# Varying a minibinder against a dioxygenase subunit

The starting design is a helical minibinder of 86 residues that rests its first two helices against the small subunit of phenylpropionate dioxygenase from Gammaproteobacteria.

Target: MTNDKAISELLQFHRIQHLLHKEANLLDSWQLNDWLAMFTEDGSYFVPPTDVPAEVADPAKHLYYIADNRARLEERVIRLDKKTCHSEYPRSKVQHLIGNIFLDSEDEQGQMHVKAAFVVYRSKNGTTDTFMGNYDYVLRDEKGELKIVKKTCNLALNGLRPQAKISIIL

Starting binder: SKYSKEELEKKLEEQKEKLLEKLRKLKEEDEDVYFEVYYYYYMAAMGRDEAKKFLKQVKKKIPTAGKIAKEALKELKKFAKLKMQQ

Predicted starting complex, target first:
Amino acid sequence: MTNDKAISELLQFHRIQHLLHKEANLLDSWQLNDWLAMFTEDGSYFVPPTDVPAEVADPAKHLYYIADNRARLEERVIRLDKKTCHSEYPRSKVQHLIGNIFLDSEDEQGQMHVKAAFVVYRSKNGTTDTFMGNYDYVLRDEKGELKIVKKTCNLALNGLRPQAKISIIL
Amino acid sequence: SKYSKEELEKKLEEQKEKLLEKLRKLKEEDEDVYFEVYYYYYMAAMGRDEAKKFLKQVKKKIPTAGKIAKEALKELKKFAKLKMQQ
Repeated sequence: MTNDKAISELLQFHRIQHLLHKEANLLDSWQLNDWLAMFTEDGSYFVPPTDVPAEVADPAKHLYYIADNRARLEERVIRLDKKTCHSEYPRSKVQHLIGNIFLDSEDEQGQMHVKAAFVVYRSKNGTTDTFMGNYDYVLRDEKGELKIVKKTCNLALNGLRPQAKISIIL
Repeated sequence: SKYSKEELEKKLEEQKEKLLEKLRKLKEEDEDVYFEVYYYYYMAAMGRDEAKKFLKQVKKKIPTAGKIAKEALKELKKFAKLKMQQ
């Protein structure tokens, strides 16, 4: 591995790590419009079912917890900002912990496929919910800024309990 | 079982298609109620006896459920009954 290639890979990993940590910070502080701005104009957000392997999960064939194109993601952010969003008004205390970050591949379009592990704690009304699993990201460099093309949250749970809504953004 | 293995599998697939259609409509209309009903769909799909127990609890949580939510719960009950025969 040449010195120039090693430096380039290190700098790219730093950009990826910063993006994911910035996203977690924005979500934990409920800065949802700034979070939405991290997505491309064709960006999407998915939470697939837990009873289908991730490699075969398809929103056209399977029932997802969440499957948002850009327009629906914008509507979700607007809904979460309202006092009539009873599940998150007043807002939960939320903490995203991100780790095991790596660049898995680059696709034909030059987009980066990044994997990470997550644990998200949500605390409200004396209870704490735990959401854990793995992220799959598709990232695009737009004029020197990394943007999220697709965020997929694969839950490492056998299923949500009756009171375990996905009322927050994972 | 009331049905042969092949008959039960056919009935299950037909009922599952009806249920999923209603669940997708529910997701679009009321995502909070969708999450509540989704848990019982998951339990029923696994053949768990608990699915029947929790149907009463879902009805308590959505006392003013719209038409789509009521239809989804109706199809879910049918699916759960068939699944328990498997």

Aromatic side chains on the binder's second helix cover target Leu63, Tyr65 and Ile66 and reach the loop around target Pro162. Binder Glu31 forms salt bridges with target Arg76 and Arg79.

Every structure and outcome here is a computer model's view of the interface, not a laboratory measurement. Each step makes substitutions in the incumbent, the best binder so far, and is compared with it.

## Glutamate 28 and tyrosine 34 to tryptophan

Glu28 pairs with target Arg72, while Tyr34 lies against target Leu63 and Tyr65 and hydrogen-bonds to the Tyr64 backbone between them. What do tryptophans do here?

Predicted affinity is far lower, and the start remains the incumbent. The variant cannot be placed reliably, so crowding and a lost salt bridge are only possible explanations.

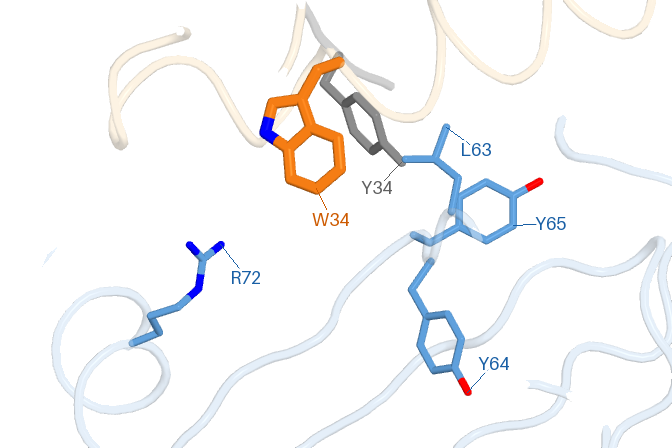
Tyrosine 34 (gray) to tryptophan (orange), overlaid on the earlier pose, with target Leu63, Tyr64, Tyr65 and Arg72 in blue. Here and below, any dashes link polar atoms that lie close in one sampled model; a bond that most other predictions lack is treated as absent in the text.

## Arginine 24 to serine, lysine 27 to leucine

Arg24 grazes target residues Ala60 through Leu63, and Lys27 sits near the similarly charged target Arg72. What happens without these positive charges?

The variant is expected to be a much weaker binder and is dropped. With no dependable docking position, it offers no contacts to explain why.

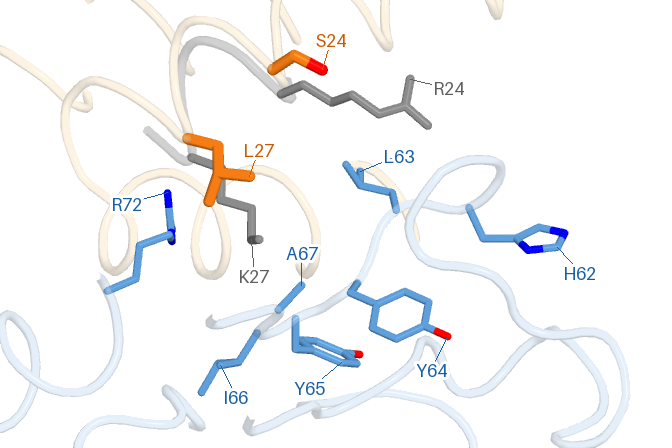
Arginine 24 to serine and lysine 27 to leucine, overlaid on the earlier pose near target Leu63, Tyr65 and Arg72.

## Glutamate 28 to threonine, tyrosine 39 to methionine

Glu28 bridges to target Arg72, and Tyr39 leans on target Leu160, Arg161 and Pro162. How do threonine and methionine compare?

Predicted binding is sharply reduced, so the incumbent stays. The bound arrangement is uncertain, and neither substitution can be blamed individually.

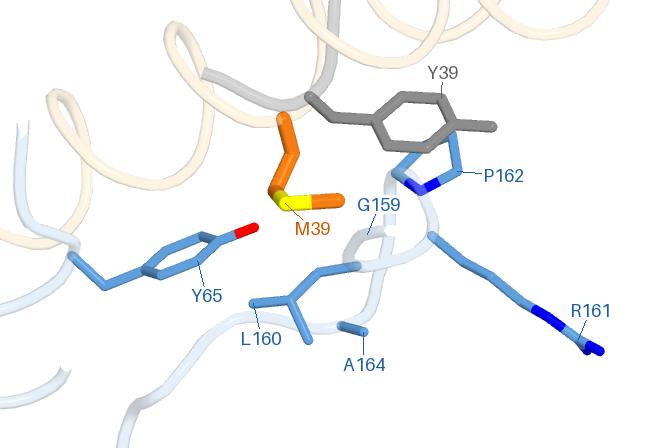
Tyrosine 39 to methionine, superimposed on the earlier pose beside target Leu160, Arg161 and Pro162.

## Phenylalanine 35 and tyrosine 38 to tryptophan

Phe35 nestles among target Tyr65, Ile66, Lys165 and Ile166. Tyr38 touches target Leu63 and Tyr65, hydrogen-bonding to the former's backbone. How do larger rings fare?

The pair is computed to be highly unfavorable and is discarded. No clear binding mode emerges, perhaps because at least one tryptophan lacks room.

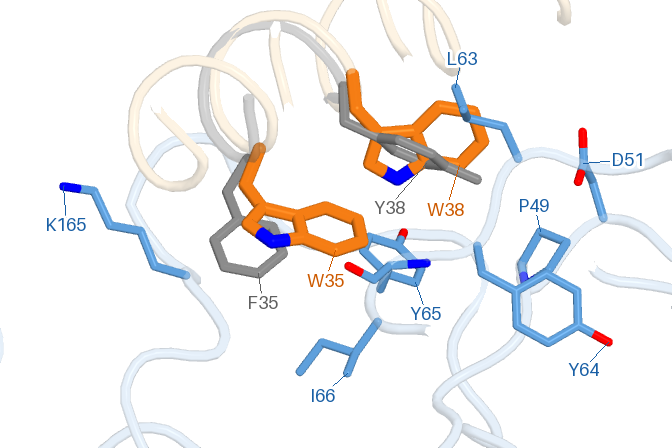
Phenylalanine 35 and tyrosine 38 to tryptophan, overlaid on the earlier pose near target Leu63, Tyr65 and Ile66.

## Tyrosine 34 to phenylalanine

Tyr34 contacts target Leu63 and Tyr65 and bonds to the backbone of target Tyr64. What does removing its hydroxyl do?

Predicted affinity is higher, and Phe34 is carried forward. The ring keeps its packing, while binder Arg24 settles onto target Leu63 and binder Lys27 hydrogen-bonds to the target's Tyr65 backbone. Losing the hydroxyl may let the first helix sit closer.

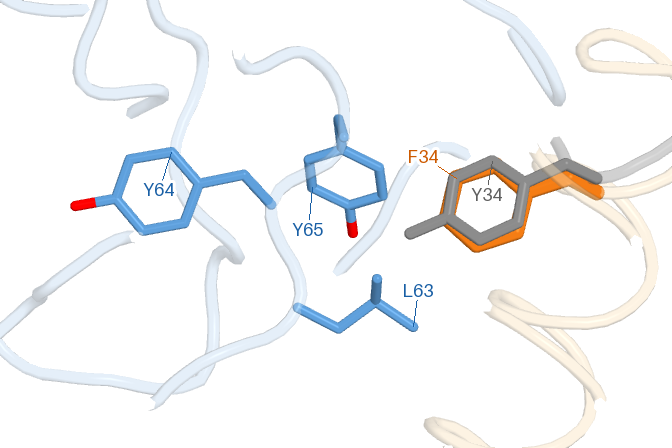
Tyrosine 34 to phenylalanine beside target Leu63, Tyr64 and Tyr65.

## Tyrosine 38 to phenylalanine, tyrosine 42 to asparagine

Tyr38 touches target Leu63 and Tyr65, and Tyr42 touches target Asp51, Asn158 and Gly159. Each also hydrogen-bonds to the target backbone. What follows from replacing both?

The result is expected to be a much stronger binder and becomes the incumbent. Phe38 extends its packing to target Pro49 and Tyr64. Asn42 hydrogen-bonds to the backbone of target Thr50 and Asp51 and the side chains of target Thr50 and Tyr65. Target Asp51 also gains a salt bridge from binder Lys16 and a hydrogen bond from binder Tyr41. Together, the smaller residues probably fit this loop more snugly.

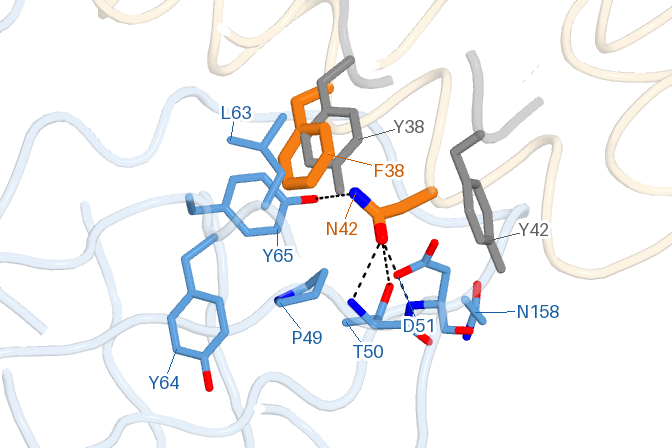
Tyrosine 38 to phenylalanine and tyrosine 42 to asparagine, with target Pro49, Thr50, Asp51 and Tyr65.

## Tyrosine 39 to methionine, phenylalanine 54 to isoleucine

Tyr39 now meets target Leu157 and Gln163 and bonds to the target's Arg161 backbone. Phe54, on the third helix, has no lasting target contact. What if both lose their rings?

Predicted binding is improved, and both substitutions are kept. Met39 tucks against target Tyr65, Leu157 and Ile166, and binder Met43 reaches target Pro162. A flexible chain plausibly suits this hydrophobic patch, though Ile54 may contribute. Methionine's earlier poor showing comes with a different partner and background.

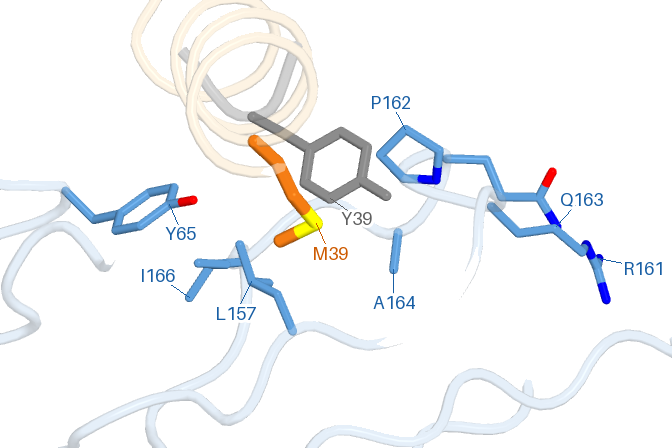
Tyrosine 39 to methionine among target Tyr65, Leu157 and Ile166.

## Arginine 48 to lysine, lysine 53 to glutamate

Neither third-helix residue consistently touches the target. Does changing them matter?

Predicted binding is essentially unchanged, so the incumbent stands. Lys48 stays clear and Glu53 only brushes target Leu160, which probably explains the indifference.

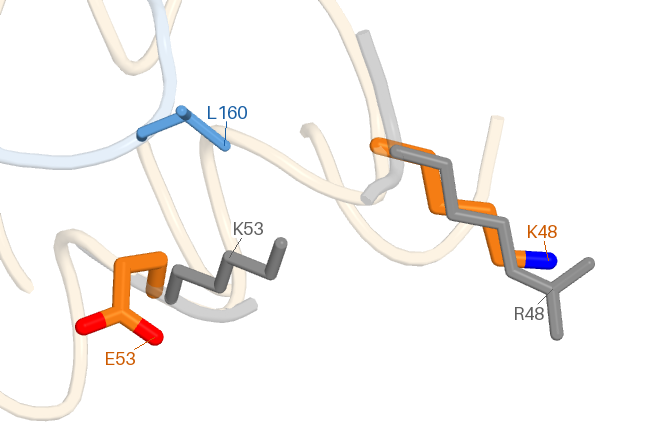
Arginine 48 to lysine and lysine 53 to glutamate, with target Leu160.

## Glutamate 50 to serine

Glu50, also on the third helix, lacks a stable partner on the target. What does a small, neutral residue do?

Predicted affinity stays about level, and the substitution is not kept. Ser50 likewise appears to lie outside the interface.

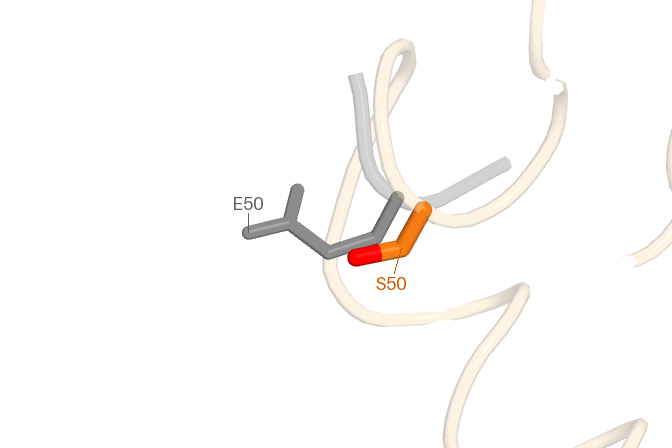
Glutamate 50 to serine, with no target residue near enough to draw.

## Leucine 20 and methionine 39 to phenylalanine

Leu20 rests on target Leu63, and Met39 on target Tyr65, Leu157 and Ile166. How do these surfaces take to aromatic rings?

The pair is expected to reduce affinity greatly and is set aside. Phe20 still touches target Leu63, while Phe39 trades target Ile166 for Thr50 and Gly159. Binder Lys16 and Lys27 lose their bonds to target Asp51 and Tyr65, suggesting that added bulk shifts the binder.

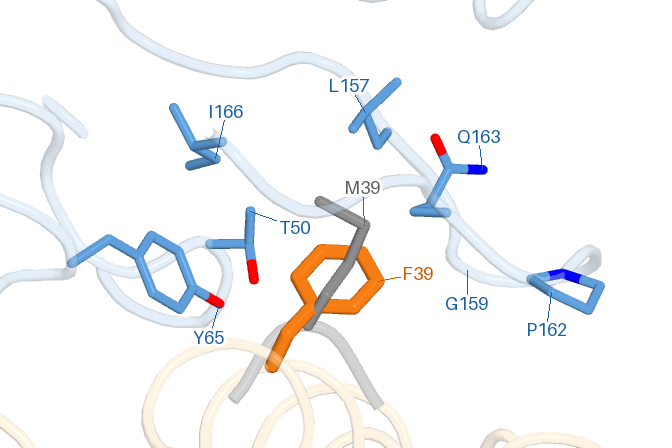
Methionine 39 to phenylalanine near target Thr50, Tyr65, Leu157 and Ile166.

## Glutamate 36 to aspartate

Glu36, on the second helix, skims target Pro162, Gln163 and Lys165. Does a shorter acid make a difference?

Predicted binding is much the same, leaving the incumbent in place. Asp36 touches target Ala164, but the added packing here and elsewhere seems to count for little.

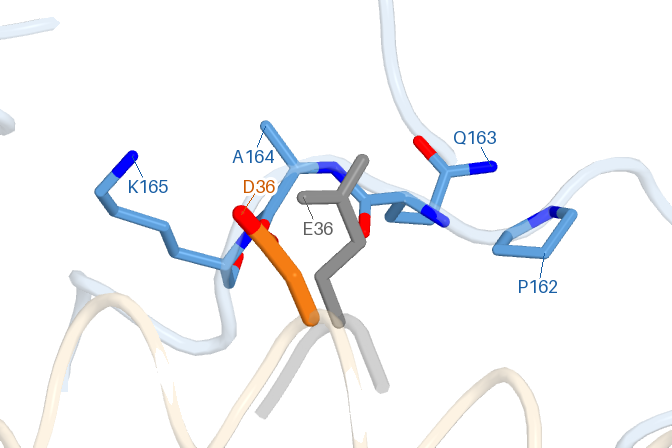
Glutamate 36 to aspartate beside target Pro162 through Lys165.

## Aspartate 32 to alanine, lysine 53 to phenylalanine

Asp32 hydrogen-bonds to target Ser87, while Lys53 has no regular target contact. What do nonpolar replacements bring?

Predicted affinity is much lower, and neither is retained. Neither new residue engages the target steadily, and binder Tyr41 lets go of target Asp51. Losing the Ser87 bond is a plausible cause, but it is not tested alone.

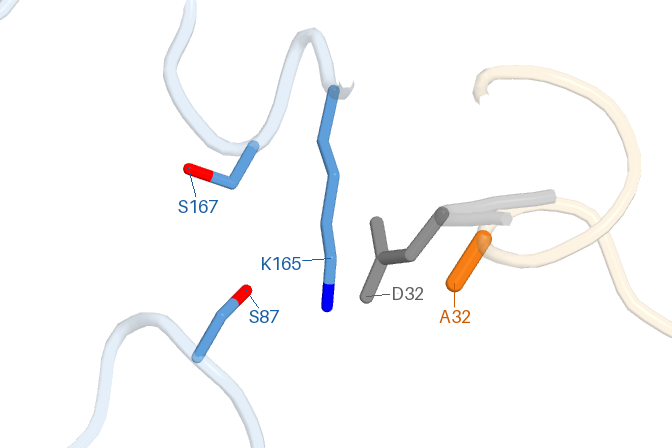
Aspartate 32 to alanine near target Ser87, Lys165 and Ser167.

## Methionine 39 to phenylalanine, threonine 64 to serine

Met39 lies against target Tyr65, Leu157 and Ile166, whereas binder Thr64, on the third helix, makes no persistent target contact. How does this pairing fare?

It is computed to be strongly unfavorable, and the incumbent holds. Ser64 stays uninvolved, Phe39 exchanges target Ile166 for Gly159 and Ala164, and binder Tyr41 loses target Asp51. The ring is the likelier cause.

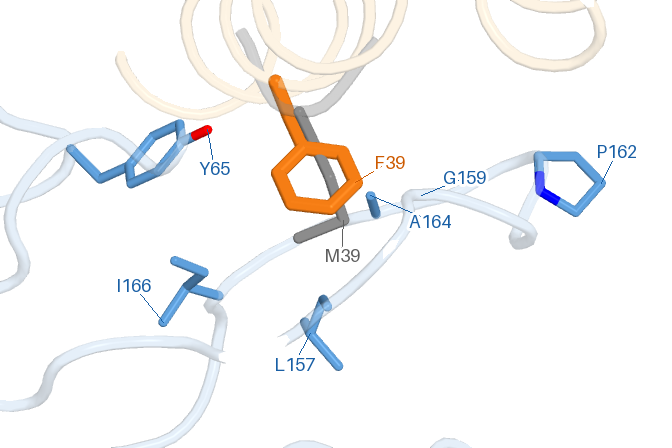
Methionine 39 to phenylalanine with target Tyr65, Leu157, Gly159 and Ala164.

## Methionine 39 to phenylalanine alone

What happens when only Met39 changes, at its seat against target Tyr65, Leu157 and Ile166?

Predicted binding is greatly reduced, so methionine stays. Phe39 again misses target Ile166, binder Phe38 loses target Tyr64, and binder Lys16 and Tyr41 lose their bonds to target Asp51. This substitution suffices for a large loss, probably because the rigid ring displaces its neighbors.

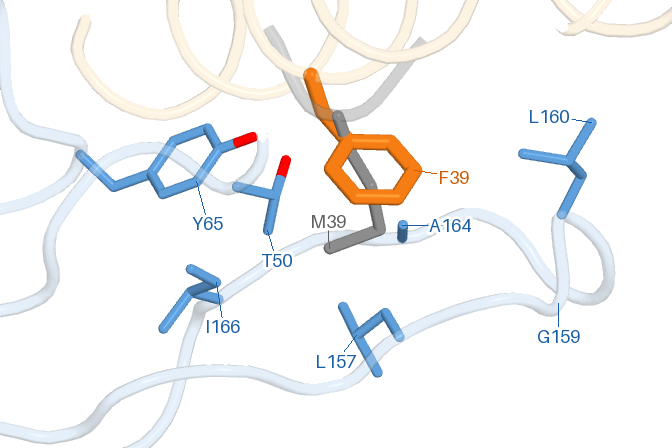
Methionine 39 to phenylalanine amid target Tyr65, Leu157, Ala164 and Ile166.

## Phenylalanine 35 to isoleucine, phenylalanine 38 to asparagine

Phe35 covers target Tyr65, Ile66 and Ile166, and Phe38 spans target Pro49 and Leu63 through Tyr65. What do smaller side chains do?

This variant is expected to be a far weaker binder and is dropped. Ile35 keeps only target Ile166, and Asn38 only target Tyr65, likely leaving the hydrophobic center poorly filled.

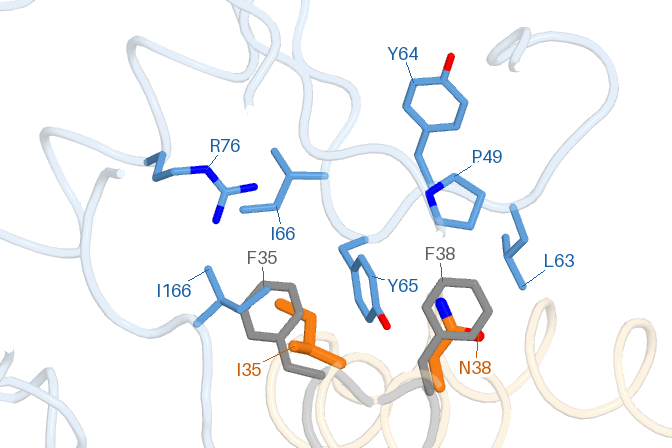
Phenylalanine 35 to isoleucine and phenylalanine 38 to asparagine, with target Pro49, Leu63, Tyr65 and Ile166.

## Leucine 23 to lysine, asparagine 42 to proline

Leu23 lightly contacts target Leu63. Asn42 rests on target Pro49 and hydrogen-bonds to target Thr50, Asp51 and Tyr65. How do lysine and proline compare?

Predicted affinity is far lower, and both are rejected. No trustworthy placement emerges. Proline cannot make asparagine's side-chain bonds and may distort the second helix, although Lys23 could share the blame.

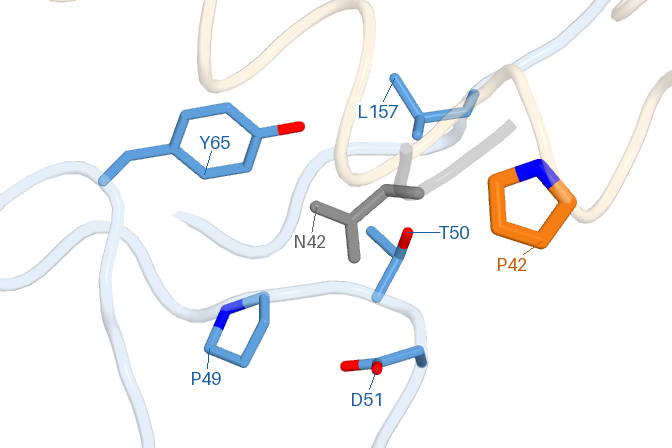
Asparagine 42 to proline, overlaid on the earlier pose near target Pro49, Thr50, Asp51 and Tyr65.

## The final design and what the target wants

The best design overall is: SKYSKEELEKKLEEQKEKLLEKLRKLKEEDEDVFFEVFMYYNMAAMGRDEAKKILKQVKKKIPTAGKIAKEALKELKKFAKLKMQQ

It carries Phe34, Phe38, Met39, Asn42 and Ile54. Its interface is confidently modeled, and its predicted affinity is far higher than the start's.

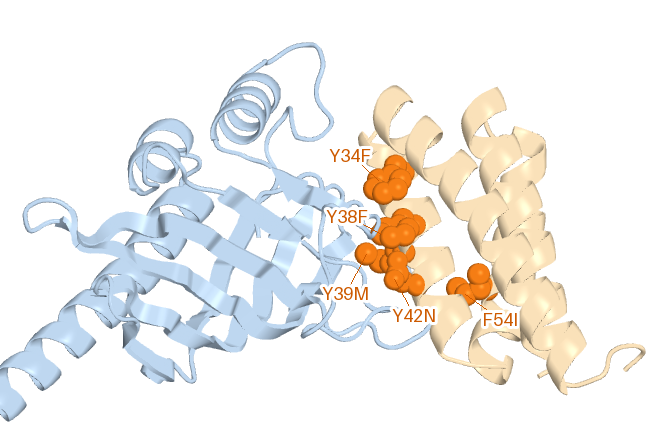
The final complex, with the target pale blue, the binder pale orange and side chains that differ from the start as orange spheres.

The predictions favor a closely fitted hydrophobic face on the binder's second helix. Phenylalanines at 34, 35 and 38 surround target Tyr65, and a flexible methionine at 39 reaches target Leu157 and Ile166. Beside them, a small polar asparagine at 42 bonds to the target's Thr50 loop.

The favored design also has a polar rim, with binder Lys16 and Tyr41 on target Asp51, binder Lys27 on the target backbone, binder Glu31 on target Arg76 and Arg79, and binder Asp32 on target Ser87. None of these is tested alone.

The clearest thing to avoid is phenylalanine at binder position 39. Paired substitutions also argue against tryptophans in the aromatic cluster, shrinking 35 and 38 together, and proline at 42. Changing charges on the third helix makes little predicted difference.